A binder for this site has to satisfy two kinds of chemistry at once. Leucines and isoleucines offer greasy patches, but acidic side chains and an arginine sit among them, and a glycine-containing loop exposes backbone that wants hydrogen-bonding partners. Greasy side chains need close-fitting neighbours, while charged ones need a suitable partner or room to stay in water.

The target is the mitomycin resistance protein McrB from Bacteria, possibly just one domain of it. The binder is a nanobody, a small single-domain antibody. Every structure here is computed, and so is every verdict on binding: no laboratory affinity measurement supports them.

The target chain reads: MKKAAIAAQALHLQQIPNIGPAMVKDFHLLGIRQCTDLIGENPYALYERLCELTATRHDPCVIDTFISAVRFMEGAPARPWWHYTEERKKTLSLRGK

The starting nanobody, our first reference, reads: QVQLQESGGGLVQAGGSLRLSCAASGTGFSINKMGWYRQAPGKEREFVAAIVDDGRTFYADSVKGRFTISRDNAKNTVYLQMNSLKPEDTAVYYCAVLVLDRRSLILIDYWGQGTQVTVSS

A model of the two together, with the target as the first chain:
Amino acid sequence: MKKAAIAAQALHLQQIPNIGPAMVKDFHLLGIRQCTDLIGENPYALYERLCELTATRHDPCVIDTFISAVRFMEGAPARPWWHYTEERKKTLSLRGK
Amino acid sequence: QVQLQESGGGLVQAGGSLRLSCAASGTGFSINKMGWYRQAPGKEREFVAAIVDDGRTFYADSVKGRFTISRDNAKNTVYLQMNSLKPEDTAVYYCAVLVLDRRSLILIDYWGQGTQVTVSS
């Protein structure tokens, strides 16, 4: 499936950069069904709700992927998910996690 | 359950203005996001504007600078001020509300019935 270059071109969740079939299942579990549902969402809150819904502590890179998806839908350029890893580590360190 | 009441559509000449409103009512919900979509005959529904619970607003490029979304938190009502209307803005406009269900932790979409906006040239 061709990835969208900008948010306006994303018609399906899997067109969002870094988002594969497994992440689409996670989005559906959270109640995110269309790309514009991601606008304004907090990626850390999405992660915590996912962990609670699945009774599983997911790999922290899932947070990076959520950050990537939310920011892309809010207008950021397409970036690999690992672009956000240092931000996530800093944010979790400040929250004592 | 969330119930939506839309109003404000109608017929207007090109260059004119309309103001849409959508009131959300019900109990046991937290509104995450409110917004507007539109669908012209033979086209897919498209995003128009949204306002999130922290006050940030987002617009489709096609309406930016002409449309303004706003919210009255006390009334759980979202407004869309549409200025400088063009014939291509002709569509059914749908209010959409994204609710976080605190019991299930799932986001739920609620949609209004739609209101017709017709812009004559």
């Amino acid at each position: 499936m061709k990835k969208a270059a900008i948010a306006a071109q994303a018609l399906h969740l899997q067109q969002i950069p870094n988002i594969g079939p497994a992440m689409v299942k996670d989005f559906h579990l959270l109640g995110i069904r269309q790309c514009t549902d991601l606008i304004g969402e907090n990626p850390y809150a999405l992660y915590e709700r996912l962990c609670e819904l699945t009774a599983t502590r997911h790999d922290p890179c899932v947070i990076d992927t959520f950050i990537s998806a939310v920011r892309f839908m809010e207008g950021a350029p397409a970036r690999p998910w690992w672009h956000y890893t240092e931000e996530r580590k800093k944010t979790l360190s400040l929250r004592g996690k | 359950q969330v119930q939506l009441q839309e109003s404000g559509g109608g017929l207007v000449q090109a260059g004119g203005s309309l103001r849409l409103s959508c009131a959300a009512s019900g109990t046991g919900f937290s509104i995450n996001k409110m917004g507007w979509y539109r669908q012209a005959p033979g086209k897919e529904r498209e995003f128009v504007a949204a306002i999130v619970d922290d006050g940030r607003t987002f617009y489709a490029d096609s309406v930016k600078g002409r449309f303004t979304i706003s919210r009255d938190n006390a009334k759980n009502t979202v407004y869309l001020q549409m200025n400088s209307l063009k014939p291509e803005d002709t569509a059914v406009y749908y209010c959409a509300v994204l609710v976080l269900d605190r019991r299930s932790l799932i986001l739920i979409d609620y949609w209004g019935q739609g209101t017709q906006v017709t812009v004559s040239s």

Residue numbers simply count along each chain as shown, rather than following an antibody numbering scheme. Three binder loops, CDR1, CDR2 and CDR3, do most of the touching, helped by a few framework residues. Each design below is compared with the reference, meaning the best design so far.

### Histidine at 58 and 107

I would like to ask, if you don't mind, whether histidine in place of both Phe58 and Leu107 is bad news for the binding of the nanobody. In the reference, the binder's Phe58 (CDR2) rests against the target's Ile39 and Glu74. Its Leu107 (CDR3) covers the target's Gly31 and Ile32, while its backbone hydrogen-bonds with the backbone of the target's Leu30.

Yes, the prediction is bad news, and by a wide margin, so the reference stays. The model no longer finds a placement it can trust. Histidine is more polar than either residue it replaces, which probably weakens the greasy contacts, though the pair can't be untangled here.

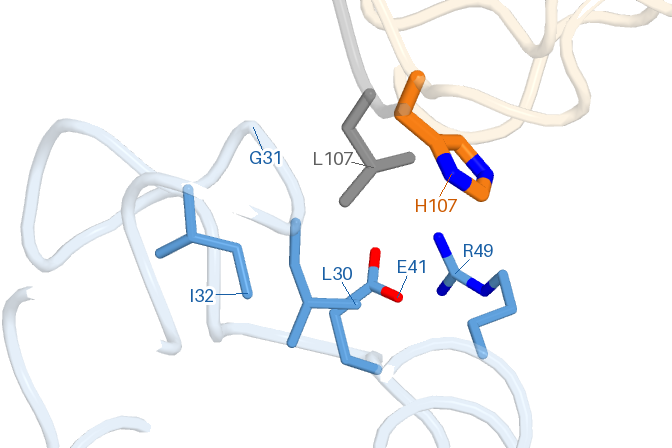
Histidine in place of the binder's Leu107, with the old side chain in gray, the new one in orange and the target's Leu30, Gly31, Ile32, Glu41 and Arg49 in blue, laid onto the earlier design's pose. Dashes in these pictures mark polar contacts in a single prediction; only those that persist from model to model count as bonds in the text.

### Asparagine at 107

Choose one label for asparagine in place of Leu107, this time alone: beneficial, detrimental or neutral. The leucine still has the target's Gly31 and Ile32 beneath it and the backbone link to Leu30 alongside.

Detrimental, the model predicts, and strongly so; the reference is unchanged. No dependable pose comes back for the asparagine. It is smaller and polar, so it likely makes a poor substitute for leucine against Ile32.

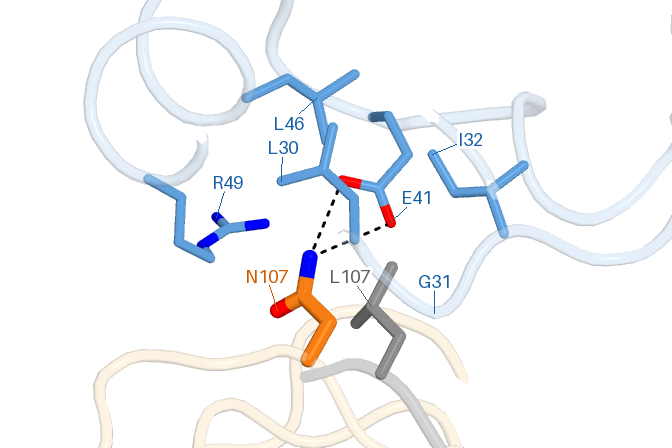
Asparagine in place of the binder's Leu107, shown with the target's Leu30, Gly31, Ile32, Glu41, Leu46 and Arg49.

### Lysine at 32, alanine at 106

Characterise the effect on binding of lysine in place of Asn32 together with alanine in place of Ile106. The binder's Asn32 (CDR1) hydrogen-bonds to the target's Glu41. Its Ile106 (CDR3) has only glancing contact with the target's Leu29, Leu30 and Gly31.

Unfavourable: predicted binding suffers badly, and the reference holds. Neither new side chain can be placed with confidence. Lysine's positive charge should suit nearby Glu41, so charge offers no ready explanation. Alanine gives up much of isoleucine's greasy bulk, which may matter, but the two mutations were made together and the blame can't be assigned.

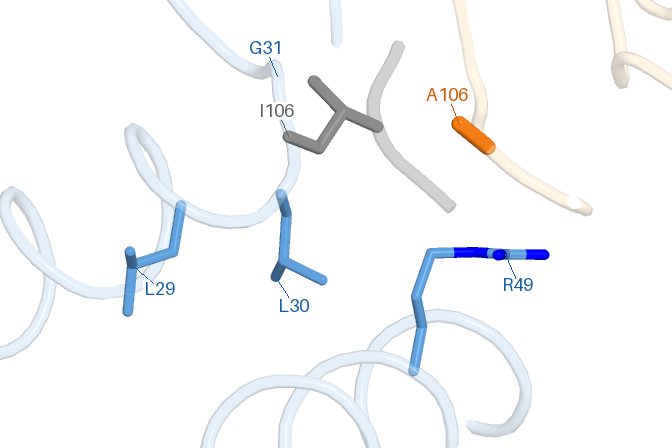
Alanine in place of the binder's Ile106, near the target's Leu29, Leu30, Gly31 and Arg49.

### Methionine at 58, isoleucine at 107

Is the binding of the nanobody to the target lower or higher with methionine in place of Phe58 and isoleucine in place of Leu107? Both replacements are greasy, so the contacts with the target's Ile39 and Glu74 at one position, and Gly31 and Ile32 at the other, might seem easy to keep.

Lower, by a large predicted margin, and the reference remains. The interface again can't be modelled with confidence. Greasiness alone is apparently not enough; the shapes of the original side chains may matter too, though this design doesn't say at which position.

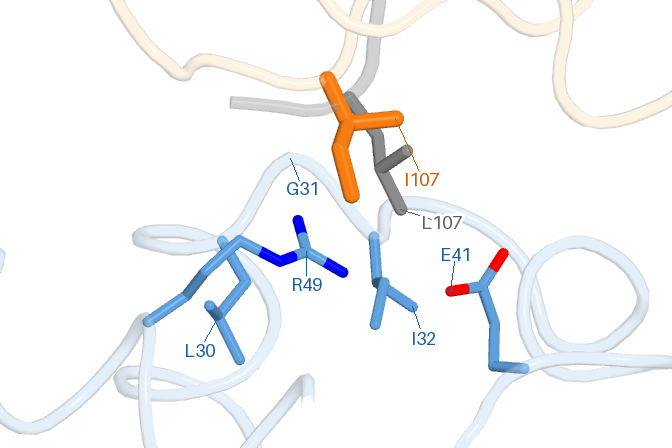
Isoleucine in place of the binder's Leu107, laid onto the earlier pose beside the target's Leu30, Gly31, Ile32, Glu41 and Arg49.

### Glutamate at 105

Quick sanity check on glutamate in place of Leu105: gain, loss or wash? This CDR3 leucine lies against the target's Arg49, Glu52 and Leu53, and its backbone hydrogen-bonds to Arg49.

A loss, and a heavy one in the prediction, so the reference is kept. No reliable set of contacts emerges. Glutamate could in principle pair with Arg49, but it also brings negative charge towards Glu52 and a poor match for Leu53, which plausibly outweighs that.

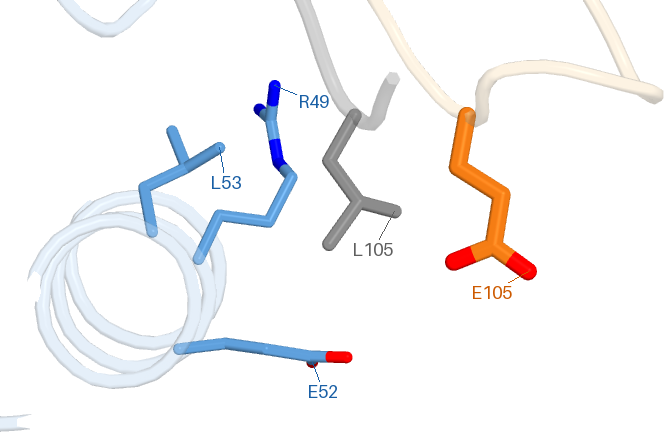
Glutamate in place of the binder's Leu105, laid onto the earlier pose with the target's Arg49, Glu52 and Leu53.

### Tryptophan at 105

If tryptophan were put in place of Leu105, would you call the result a stronger or weaker binder? The same three target residues, Arg49, Glu52 and Leu53, surround the leucine, and tryptophan offers them a much larger greasy surface.

Weaker, according to the model, and far weaker; the reference doesn't move. The tryptophan has no trustworthy placement. Its size is the likeliest problem, since a pocket that fits leucine need not admit a double ring.

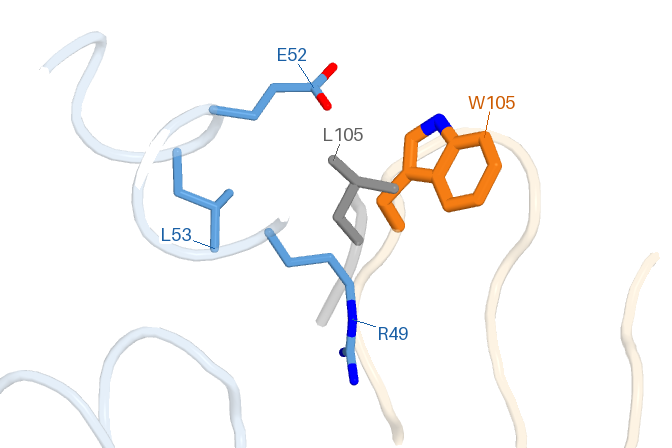
Tryptophan in place of the binder's Leu105, laid onto the earlier pose with the target's Arg49, Glu52 and Leu53.

### Isoleucine at 105

May I ask, if you don't mind, whether isoleucine in place of Leu105 is bad news for the nanobody's binding? It is the gentlest change yet at this position: same size, same greasiness, but branched closer to the backbone. The leucine's contacts with the target's Arg49, Glu52 and Leu53 are what is at stake.

Yes, bad news, with predicted binding much worse and the reference retained. The model can't settle the new interface. Size and polarity hardly differ, so the branching may be what matters, but the contacts don't prove it.

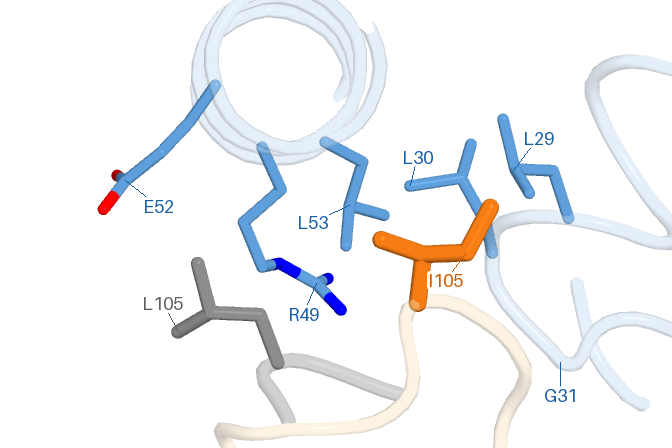
Isoleucine in place of the binder's Leu105, laid onto the earlier pose near the target's Leu29, Leu30, Gly31, Arg49, Glu52 and Leu53.

### Asparagine at 109

Choose one label for asparagine in place of Asp109: beneficial, detrimental or neutral. The binder's Asp109, late in CDR3, sits close to the target's Asp37, so two negative charges face each other.

Beneficial: predicted binding improves, and this design becomes the new reference. The asparagine now hydrogen-bonds to the target's Asp37. It is nearly the same size as aspartate but uncharged, so the gain probably comes from trading repulsion for a hydrogen bond.

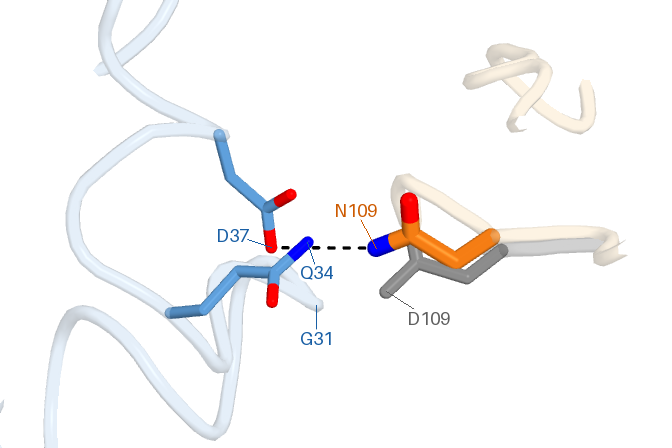
Asparagine in place of the binder's Asp109, with the target's Gly31, Gln34 and Asp37.

### Tyrosine at 56, valine at 106

Characterise the effect on binding of tyrosine in place of Arg56 plus valine in place of Ile106, both added to the Asn109 reference. The binder's Arg56 (CDR2) forms a salt bridge with the target's Glu74 and hydrogen-bonds to the backbone of Gly40. Ile106 still only brushes Leu29, Leu30 and Gly31.

Unfavourable, with a severe predicted drop, so the Asn109 design remains the reference. Neither replacement has a confident position. Neutral tyrosine can't form a salt bridge with Glu74, a likely cost, although the valine may share responsibility.

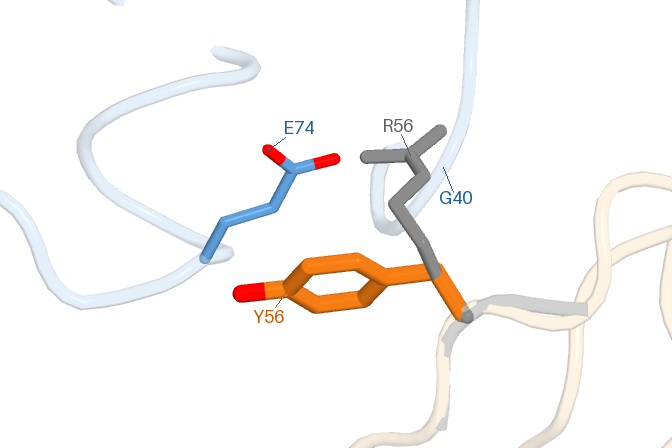
Tyrosine in place of the binder's Arg56, laid onto the earlier pose with the target's Gly40 and Glu74.

### Phenylalanine at 106

Is binding lower or higher after phenylalanine takes the place of Ile106? The isoleucine has only light contact with the target's Leu29, Leu30 and Gly31, so a bigger greasy side chain might reach more.

Lower, and much lower by prediction; the reference stands. The phenylalanine does find a contact, resting against the target's Leu29, yet the design as a whole fares badly. The ring's extra bulk may disturb its surroundings, but that one contact doesn't explain the drop.

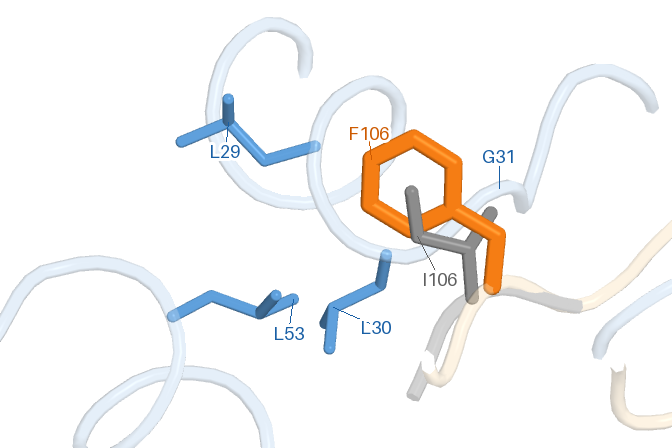
Phenylalanine in place of the binder's Ile106, beside the target's Leu29, Leu30, Gly31 and Leu53.

### Leucine at 58

Quick sanity check on leucine in place of Phe58: gain, loss or wash? The phenylalanine touches the target's Ile39 and Glu74, and here it is changed on its own.

A loss, predicted to be large, leaving the reference as it was. The leucine's contacts can't be modelled reliably. It is greasy but smaller and lacks a ring, so the flat aromatic surface is probably what is missed.

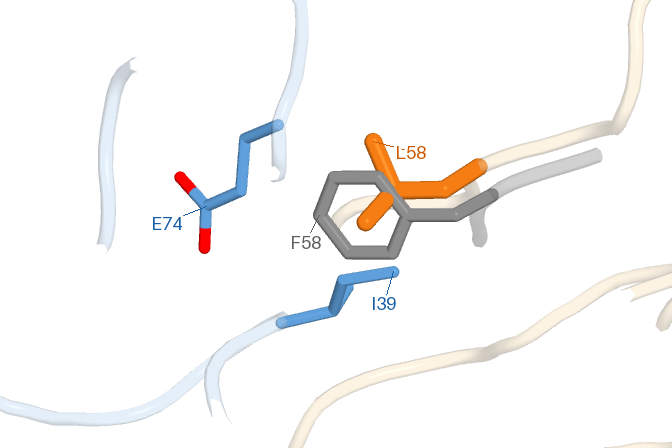
Leucine in place of the binder's Phe58, with the target's Ile39 and Glu74.

### Threonine at 32, tyrosine at 100

If threonine replaced Asn32 and tyrosine replaced Leu100, would you call the result a stronger or weaker binder? Asn32 hydrogen-bonds to the target's Glu41, while the binder's Leu100 (CDR3) leans on the target's Arg49.

Stronger, the model expects, and both mutations carry forward into a new reference. Thr32 hardly reaches Glu41, but Tyr100 keeps the contact with Arg49. Nearby, the binder's Leu105 gains contact with the target's Leu53, Ile106 with Leu30, and Leu107 with Glu41. The fuller CDR3 contact may outweigh the lost hydrogen bond, though the two mutations can't be credited separately.

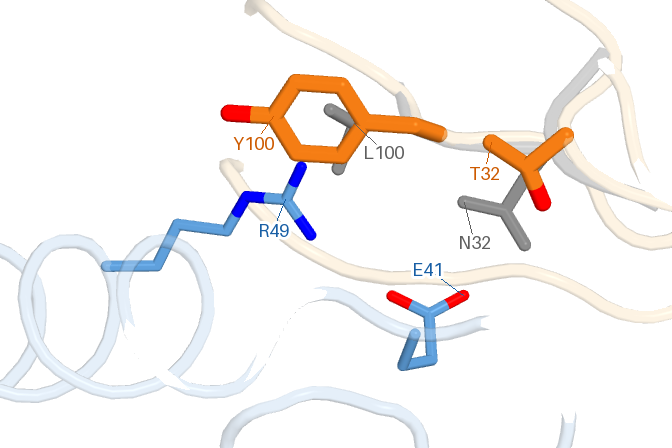
Tyrosine in place of the binder's Leu100 and threonine in place of its Asn32, with the target's Glu41 and Arg49.

### Leucine at 58, on the new reference

Would it be bad news for binding, if I may ask, to put leucine in place of Phe58 now that the surroundings have changed? Phe58 still lies against the target's Ile39 and Glu74, but the reference now carries Thr32, Tyr100 and Asn109.

Yes, bad news again, with a large predicted loss and no change of reference. As before, no convincing pose appears. The altered CDR3 evidently doesn't compensate, which fits the idea that this position needs an aromatic ring.

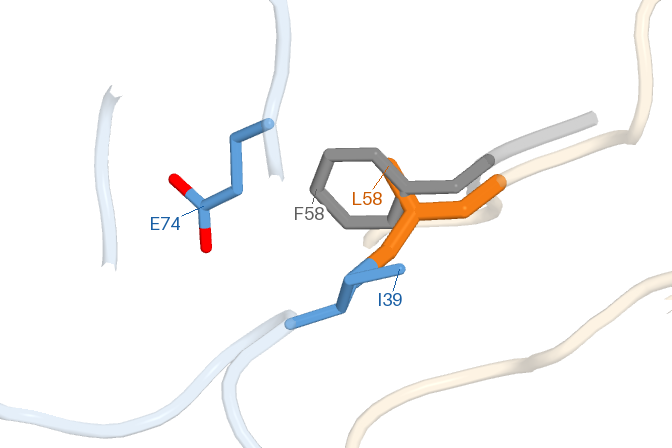
Leucine in place of the binder's Phe58 in the updated design, with the target's Ile39 and Glu74.

### Tyrosine at 33

Choose one label for tyrosine in place of Lys33: beneficial, detrimental or neutral. The side chain of the binder's Lys33 (CDR1) hydrogen-bonds to the target's backbone at Thr36, Asp37 and Ile39.

Detrimental, and predicted to be strongly so; the reference persists. The tyrosine can't be placed with confidence. It swaps a long, positively charged chain for a neutral ring, and so probably can't replace that set of hydrogen bonds.

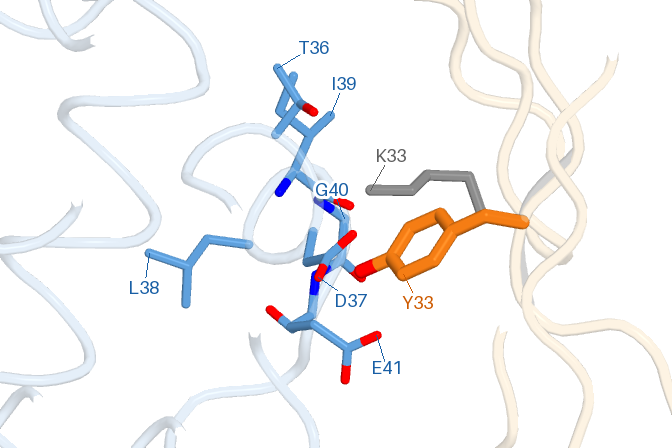
Tyrosine in place of the binder's Lys33, laid onto the earlier pose with the target's Thr36, Asp37, Leu38, Ile39, Gly40 and Glu41.

### Tyrosine at 107

Characterise the effect on binding of tyrosine in place of Leu107. The leucine now touches the target's Glu41 as well as Gly31 and Ile32, and keeps its backbone pairing with Leu30.

Unfavourable: the model predicts a steep loss, and the reference is untouched. No credible arrangement is found. Tyrosine is bulkier than leucine and carries a polar group, so it is likely a poor fit for this spot.

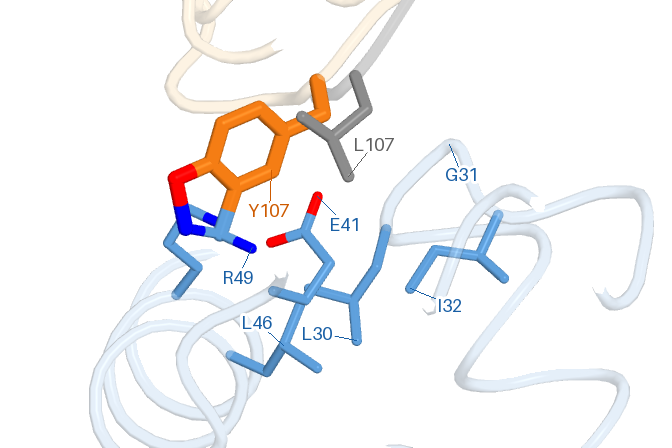
Tyrosine in place of the binder's Leu107, with the target's Leu30, Gly31, Ile32, Glu41, Leu46 and Arg49.

### Aspartate at 98

Is the binding of the nanobody lower or higher after aspartate takes the place of Leu98? The binder's Leu98, early in CDR3, rests against the target's Asp37, an acidic neighbour for a greasy side chain.

Higher, by prediction, and the mutation is adopted. This is puzzling, because Asp98 puts a negative charge near Asp37. Elsewhere, the binder's Tyr100 gains a hydrogen bond and close contact with the target's Glu41, and Leu105 gains contact with Arg49. Against that, Lys33 loses its hydrogen bond to the backbone of Asp37, Tyr37 its bond to Gln34, and Val52 its contact with Gly40. The improved CDR3 contacts may be responsible, but the contact picture doesn't settle it.

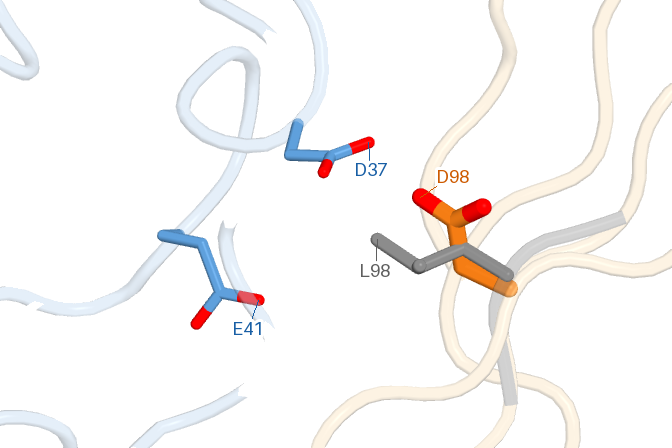
Aspartate in place of the binder's Leu98, with the target's Asp37 and Glu41.

### The final design

The best design overall is this last one, carrying Thr32, Asp98, Tyr100 and Asn109. It is predicted to bind far better than the starting nanobody, through an interface modelled with confidence.

Its sequence reads: QVQLQESGGGLVQAGGSLRLSCAASGTGFSITKMGWYRQAPGKEREFVAAIVDDGRTFYADSVKGRFTISRDNAKNTVYLQMNSLKPEDTAVYYCAVDVYDRRSLILINYWGQGTQVTVSS

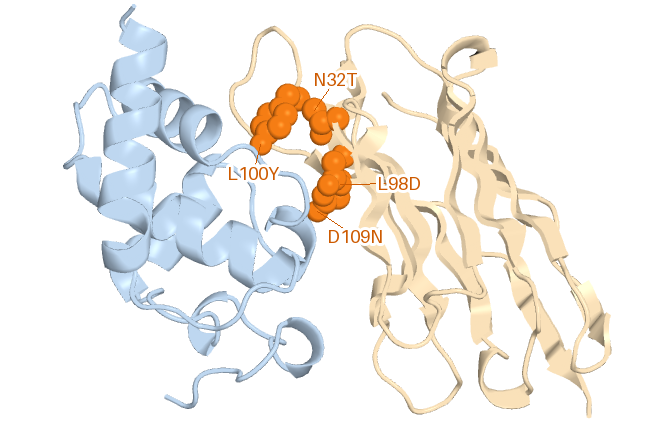
The whole final complex, with the target in pale blue, the binder in pale orange and the side chains that differ from the start as orange spheres.

### What this target wants from a binder

The predictions favor a greasy CDR3 core with exact shapes. Leucine at 105 faces the target's Arg49, Glu52 and Leu53, and glutamate, tryptophan and isoleucine all fail there. Leucine at 107 also looks hard to replace: asparagine and tyrosine fail alone, histidine and isoleucine only in company. At 106, isoleucine is the safe choice. Phenylalanine fails alone, while the evidence against alanine and valine comes from paired mutations.

Around that core, the predictions favor phenylalanine at 58, against the target's Ile39 and Glu74, where leucine fails twice. They also favor a long, positively charged side chain at 33 to reach exposed backbone and, less certainly, arginine at 56 to pair with Glu74.

Near the target's Asp37, a neutral hydrogen-bonding side chain at 109 is preferred to an acid. That is no blanket rule, since aspartate at 98 is predicted to help. Tyrosine at 100 suits the final interface, where it meets both Glu41 and Arg49, though it arrived together with threonine at 32. What to avoid is swapping core residues merely because they look similar, or adding bulk where the fit is already close.